# Mutations in a nanobody against a Bacteroidia cofactor biosynthesis protein

The nanobody covered a surface of strands, loops and a helical stretch on a Bacteroidia protein containing a dinitrogenase iron-molybdenum cofactor biosynthesis domain. All structures and binding effects described here were computed rather than measured.

Target sequence: MSNLKNQKKHHPMKVAITSSGKELTSLPDKRFGRCNCFVIYDTESDSVEVVDNPSRDYNEGAGPAAMQLIASKGAGKIITGHLGGKAASVAKQLGIEMTPLDDNQRSVEEVIQMIKQNS

Starting nanobody: QVQLVETGGGLVQTGGSLRLSCKASGRTSSLREMGWFRQAPGKERDFVAKINWRNGSTTYADSVKGRFTISRDNASNMVYLLMNNLKPEDTAVYYCAASTLKVITTEWNLWFKYWGQGTQVTVSS

Predicted complex (target, then binder):
């Protein structure tokens, strides 16, 4: 709506969705730090970027590393199934909101369409 | 919800030209990008060109830059691909595609939702 909001707490203009694959038909991934990839949807430009998740293979620290990755892409909101305590702490510090995945088995593109519909 | 129909394929000699057309129908107001992809026998579908439906900016695969031109006519819901200086390696089924999203990733084919049936282009020696 208004583009006059400059405060960190109210700018979920880019939404990161944890995905099991790179296709529009892929299901979201329940995991955050070890998800296959992220789909970054920008609600203002109506654009999508698929971002590989190298932290899925880390021995430790996958959640915080993944959070830093999506923050570097400008995400202000994440949609995922589970957020571990360390990742949740980093999200809070960065002002990134978390919304849990719906149980309805919607594809990532369908999740994006729901975001568009409710905007 | 969006239907795409390609026309204009055919047989052409090396060095020749061909123009493909794509008519979009249905809920076209939601479209953000349209493009062309091609698939040669036994190969995966490859990106050829795309155009931003709203501002007209274009992107081309390196293999067709300088030879192919994508254009649009929003009033008629048409997208065109003018193919000049055709080579045998351009032989493929050409598909028109459309997306309701602006696709930033290099794997563009994975995020185009609507696809036409395809039109054959055959470039003979």
């Amino acid at each position: 709506m208004s583009n006059l909001k400059n405060q960190k707490k109210h700018h979920p203009m880019k939404v990161a969705i944890t995905s099991s694959g790179k296709e529009l038909t892929s299901l979201p991934d329940k995991r955050f730090g070890r998800c296959n990839c992220f789909v970054i949807y920008d609600t203002e430009s109506d654009s999508v970027e698929v971002v590989d998740n190298p932290s899925r293979d880390y021995n430790e620290g996958a959640g915080p590393a993944a959070m830093q990755l999506i923050a570097s892409k400008g995400a202000g909101k994440i949609i995922t199934g589970h957020l571990g305590g360390k990742a949740a702490s980093v999200a809070k510090q960065l002002g990134i909101e978390m919304t849990p995945l719906d149980d309805n088995q919607r594809s990532v593109e369908e999740v994006i369409q729901m975001i568009k519909q409710n905007s | 919800q969006v239907q795409l129909v390609e026309t204009g394929g055919g047989l052409v000699q090396t060095g020749g030209s061909l123009r493909l057309s794509c008519k979009a129908s249905g809920r076209t107001s939601s479209l953000r990008e349209m493009g062309w992809f091609r698939q040669a026998p036994g190969k995966e579908r490859d990106f050829v060109a795309k155009i931003n439906w709203r501002n007209g900016s274009t992107t081309y695969a390196d293999s067709v830059k300088g030879r192919f031109t994508i254009s649009r006519d929003n009033a008629s819901n048409m997208v065109y691909l003018l193919m000049n200086n055709l080579k045998p390696e351009d032989t493929a089924v050409y598909y028109c595609a459309a997306s309701t999203l602006k696709v930033i990733t290099t794997e563009w084919n994975l995020w185009f939702k609507y696809w036409g049936q395809g039109t054959q282009v055959t470039v003979s020696s």

Residues are numbered sequentially along each chain, without an antibody numbering scheme. The binder's CDR3 ran along the target's D46–V50 strand and reached its K22–L24 loop and the helical residues E109, I112 and Q113, while CDR1 met D46. Each mutant was compared with the parent, the best design up to that point.

## 1. W111L

Predicted affinity fell with W111L in CDR3. The tryptophan had hydrogen-bonded to the backbone of target K22 and lain against E23, L24, V39, V48, V50, E109 and I112. The mutant could not be placed reliably, perhaps because leucine is too small for this largely hydrophobic patch and has no side-chain hydrogen-bond donor.

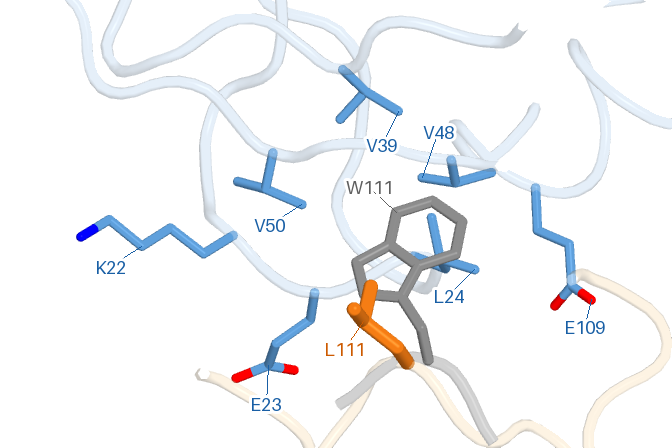
W111L beside target K22, L24, V39 and V48, with the old side chain gray, the new one orange and target residues blue. Dashes in these pictures mark polar contacts in a single prediction; the text follows the consensus of the predictions, so the two can differ.

## 2. L101Y

L101Y in CDR3 scored above the starting design and became the parent. Like leucine, tyrosine touched target Y41, V48 and I112, but it exchanged a D46 contact for packing on E109 and hydrogen bonds to E109 and Q113. Binder T100 lost its hydrogen bonds to target Q113 and K116. The ring's longer reach toward the helix probably outweighed that loss.

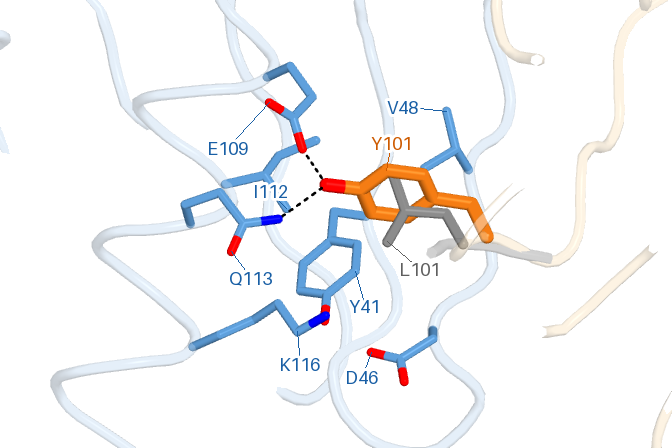
L101Y with target Y41, V48, E109, I112 and Q113.

## 3. T100I, Y101I, I104T and K113R

Together, T100I, Y101I, I104T and K113R in CDR3 lowered predicted affinity sharply. Binder T100 and K113 had only grazed the target, whereas Y101 had bridged strand and helix and I104 had paired with the backbone of target V48. No dependable complex emerged. Losing the ring at 101 may have contributed, but the mutations were not separated.

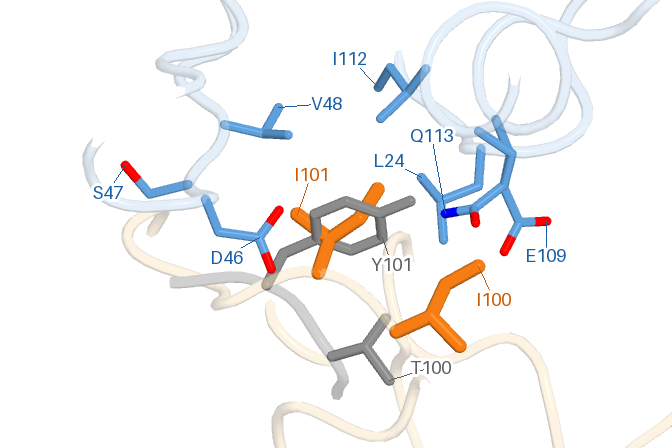
Y101I and T100I near target D46, V48, E109 and Q113.

## 4. R32M

R32M in CDR1 left predicted affinity about unchanged, and the parent was kept. Arginine had formed a salt bridge with target D46, while methionine only brushed S45. Binder I104 gained a contact with target S47. The salt bridge apparently added little, as is common for charge pairs exposed to water.

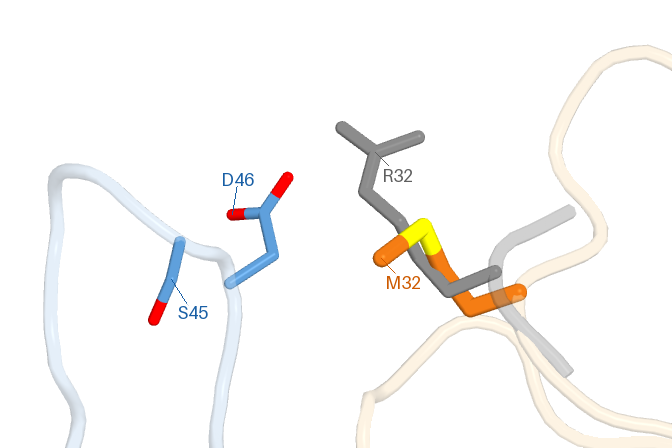
R32M beside target S45 and D46.

## 5. R32S, Y101W, I104M and W111Y

The predicted effect of R32S, Y101W, I104M and W111Y was strongly negative, and the binder's position became uncertain. The mutations removed the charge that had paired with target D46, replaced a residue along the strand and resized both aromatics facing V48 and I112. A poorer fit of those rings is plausible, though no single mutation could be blamed.

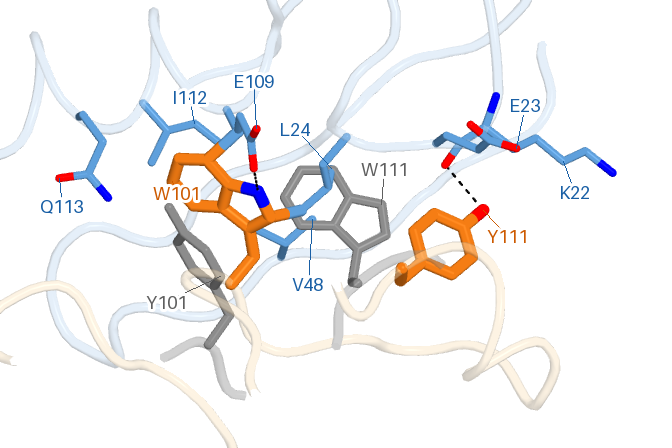
W111Y and Y101W among target L24, V48, E109 and I112.

## 6. K102R

K102R in CDR3 scored level with the parent and was not retained. Both residues touched target S47 and made backbone hydrogen bonds with D46 and V48. Arginine added a hydrogen bond to S47, with further packing from binder I104 and E107, to no evident benefit. This position probably contributed mainly through its backbone.

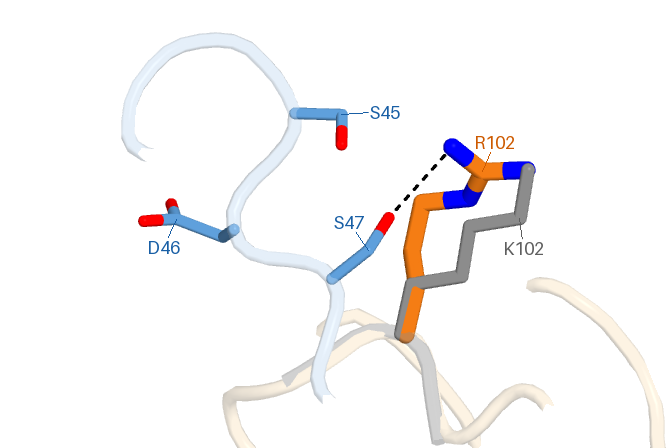
K102R next to target S45, D46 and S47.

## 7. R32A and W111L

Combining R32A with W111L was expected to hurt binding severely. The side chains that had paired with target D46 and filled the patch around L24 were both gone, and no trustworthy binding mode was found. W111L was the likelier cause, since it had been unfavorable alone and R32M had been tolerated.

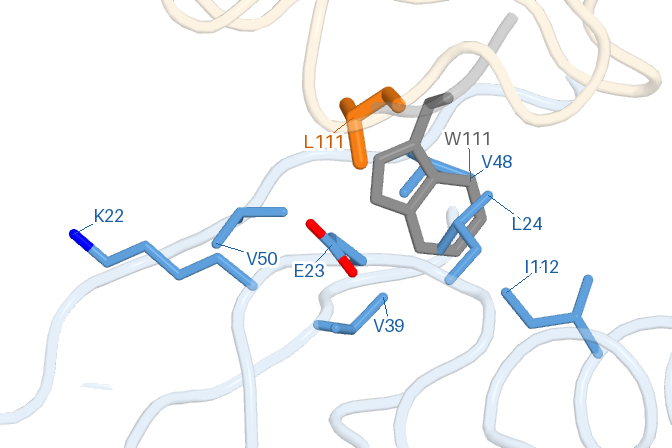
W111L against target L24, V39, V48 and I112.

## 8. L110G

Predicted affinity rose sharply with L110G in CDR3, which became the parent. Leucine had rested on target K22 and E23. Glycine instead made a backbone hydrogen bond with L24, present in the starting design but absent after L101Y. Binder I104 also gained contact with target S47, and T105 bonded to the V50 backbone. Glycine's small size and conformational freedom probably let the loop settle more favorably.

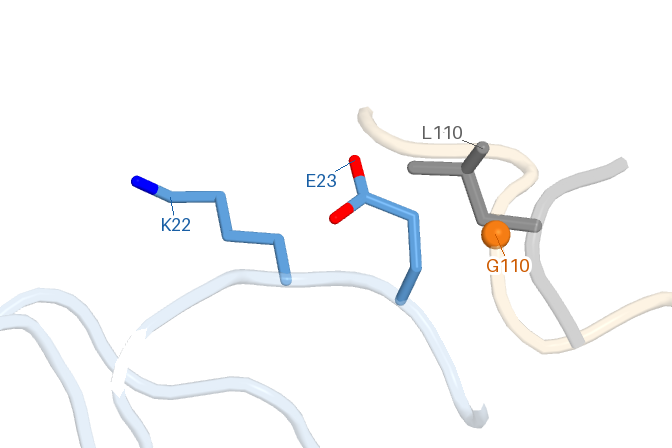
L110G beside target K22 and E23.

## 9. I104L and W108N

The CDR3 pair I104L and W108N was expected to help, and both were carried forward. Leucine kept isoleucine's contacts with target S47, V48 and E49, including the backbone pairing. At binder position 108, tryptophan's packing on target K22 and V50 gave way to a hydrogen bond from asparagine to the K22 backbone. A compact polar residue may suit that spot, although neither mutation was tested alone.

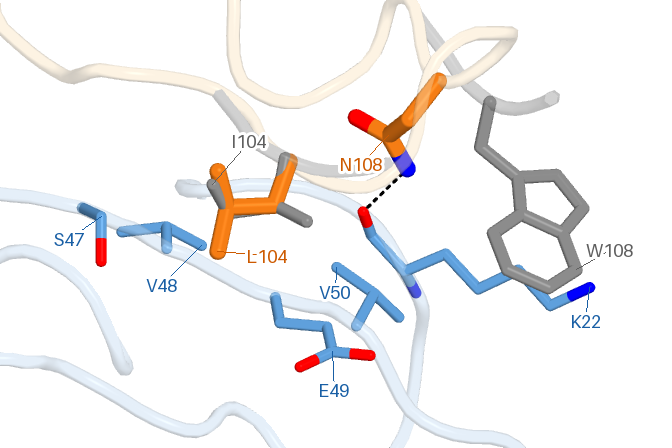
I104L and W108N with target K22 and S47–V50.

## 10. R32D and Y101R

R32D with Y101R scored below the parent. Aspartate lost arginine's contacts with target S45 and D46. R101 formed salt bridges with target D46 and E109, but left Y41 and I112 and approached the like-charged K116. Binder K102 lost its backbone bond to target D46. The new charge pairs, including one between binder K113 and target E109, apparently could not offset these losses.

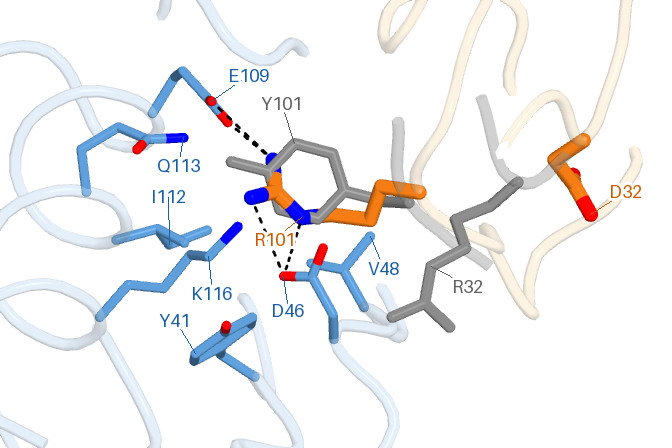
Y101R and R32D near target Y41, D46, E109 and K116.

## 11. V103T and G110R

Predicted affinity dropped steeply with V103T and G110R in CDR3. Threonine, like valine, scarcely met target V48. Arginine touched target K22 and formed a salt bridge with E23, but glycine's backbone bond to L24 disappeared, as did the bond from binder N108 to K22. The contacts pointed to position 110, where a side chain may have displaced the loop.

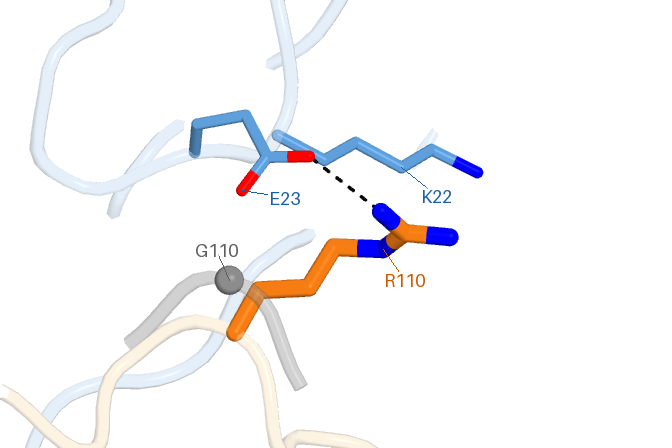
G110R with target K22 and E23.

## 12. G110A

G110A alone had a strongly negative predicted effect. Alanine touched target E23, and the backbone bond to L24 and binder N108's bond to target K22 were again lost. That a single methyl group sufficed suggested a need for glycine's close approach or its unusual backbone angles.

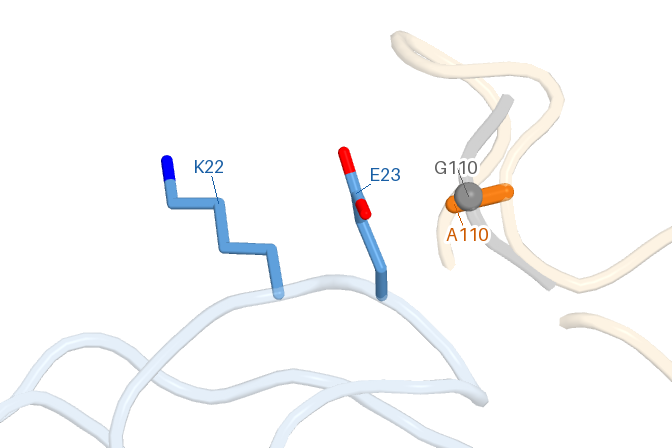
G110A next to target K22 and E23.

## 13. T105N

T105N in CDR3 made no appreciable difference to predicted affinity, so the parent stood. Asparagine preserved threonine's hydrogen bond to the backbone of target V50 and added packing on E49 and V50. Either small polar residue seemed adequate at this end of the strand.

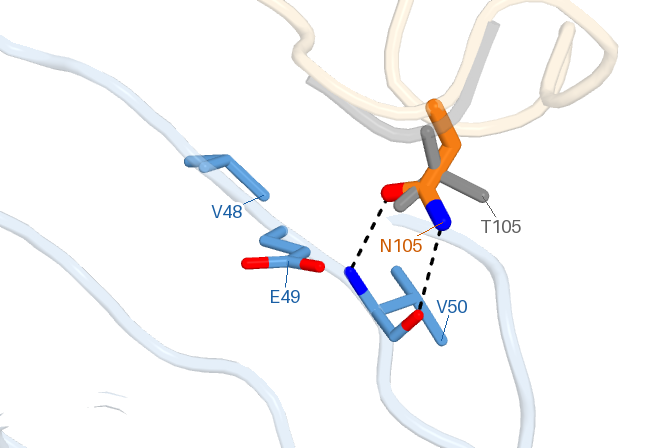
T105N along target V48, E49 and V50.

## 14. W111H

W111H scored far below the parent and gave no credible bound structure. Tryptophan had bonded to the target K22 backbone while covering L24, V39, V48, V108 and I112. Histidine can also donate a hydrogen bond, but its smaller, more polar ring probably covered these hydrophobic residues poorly.

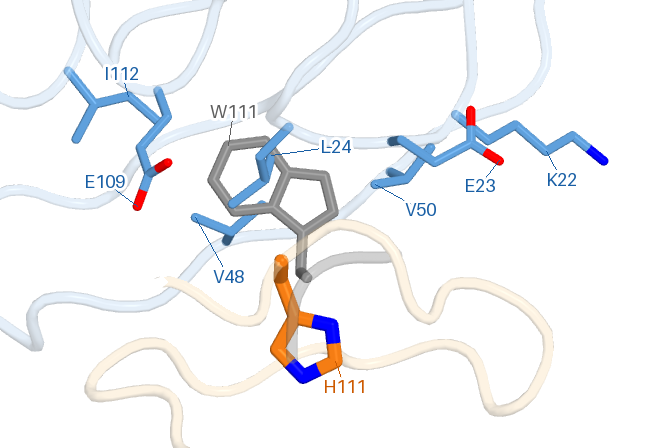
W111H among target K22, L24, V48 and I112.

## 15. T105N, N109P, W111L and F112Y

Predicted affinity fell when T105N, N109P, W111L and F112Y were combined in CDR3. Binder N105 kept the bond to target V50, position 109 stayed clear of the target, and Y112 lost phenylalanine's faint contact with L24. L111 reached only target L24, V48 and V50, giving up the K22 bond and the helix. This reduced coverage probably mattered most, consistent with W111L alone.

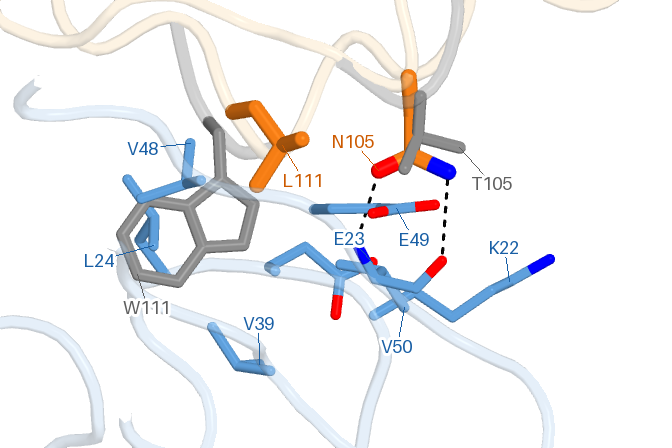
W111L and T105N with target K22, L24, V48 and V50.

## 16. T100L, Y101F, T105N and T106K

The predicted effect of T100L, Y101F, T105N and T106K in CDR3 was positive, and this mutant became the parent. F101 retained tyrosine's packing on target Y41, V48, E109 and I112 without its hydrogen bonds, suggesting that the hydroxyl was dispensable. L100 newly skimmed target E109 and Q113, N105 kept the V50 bond, and position 106 still made no lasting contact. Binder K113 gained a salt bridge with target E109. These modest changes did not clearly explain the gain.

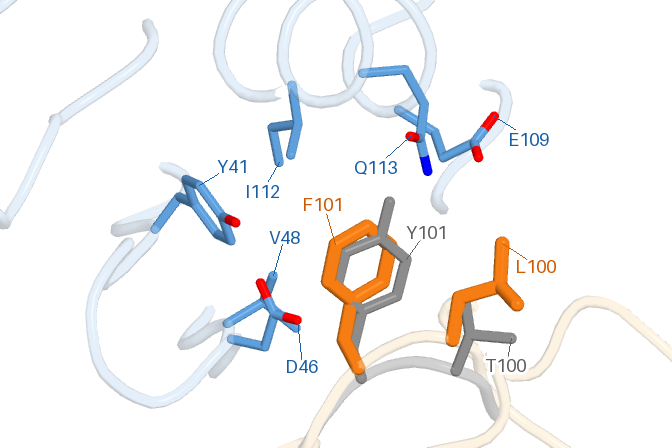
Y101F and T100L beside target Y41, V48, E109, I112 and Q113.

## 17. L104V

With L104V in CDR3, predicted affinity held roughly steady, and leucine was retained. Valine lost contact with target S47 but kept the packing on V48 and E49 and the backbone bond to V48. The pairing of the strands probably mattered more than side-chain length.

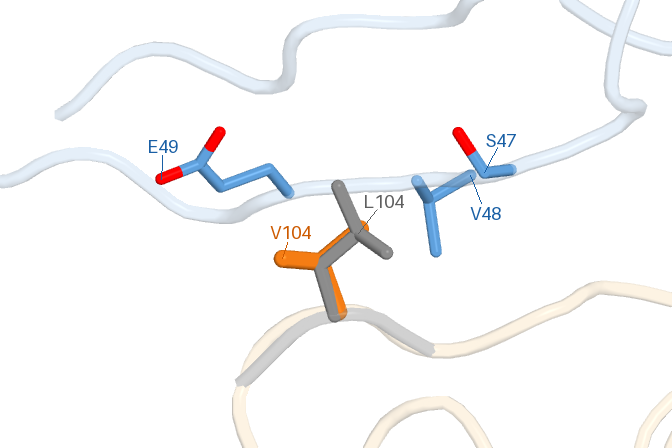
L104V against target S47, V48 and E49.

## The final design and what the predictions favored

The best design was mutant 16, which carried T100L, L101F, I104L, T105N, T106K, W108N and L110G relative to the start. Its predicted affinity was far higher than that of the starting nanobody, and its interface was modelled with confidence.

Final nanobody: QVQLVETGGGLVQTGGSLRLSCKASGRTSSLREMGWFRQAPGKERDFVAKINWRNGSTTYADSVKGRFTISRDNASNMVYLLMNNLKPEDTAVYYCAASLFKVLNKENNGWFKYWGQGTQVTVSS

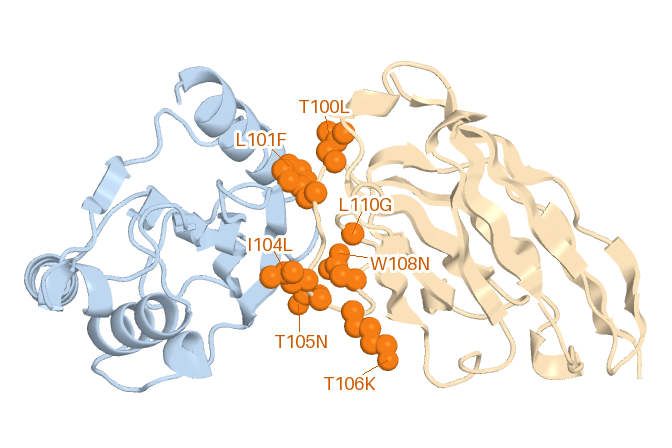
The final complex, with the target pale blue, the binder pale orange and side chains that differ from the start shown as orange spheres.

The predictions favored a CDR3 that paired with the target's backbone and covered its hydrophobic residues with aromatic rings. Binder position 111 called for tryptophan, spanning target L24, V39, V48 and the helix. Position 101 did best with phenylalanine or tyrosine against target Y41, V48 and I112. Position 110 favored glycine, bonded to the backbone of target L24.

Binder residues 102, 104 and 105 held the target's D46–V50 strand and tolerated conservative changes: lysine or arginine at 102, an aliphatic residue at 104, and threonine or asparagine at 105. Asparagine at 108 supplied a bond to the target K22 backbone, while the salt bridge from binder R32 appeared optional. The predictions argued against a smaller residue at 111, any side chain at 110, and trading ring packing or backbone hydrogen bonds for salt bridges.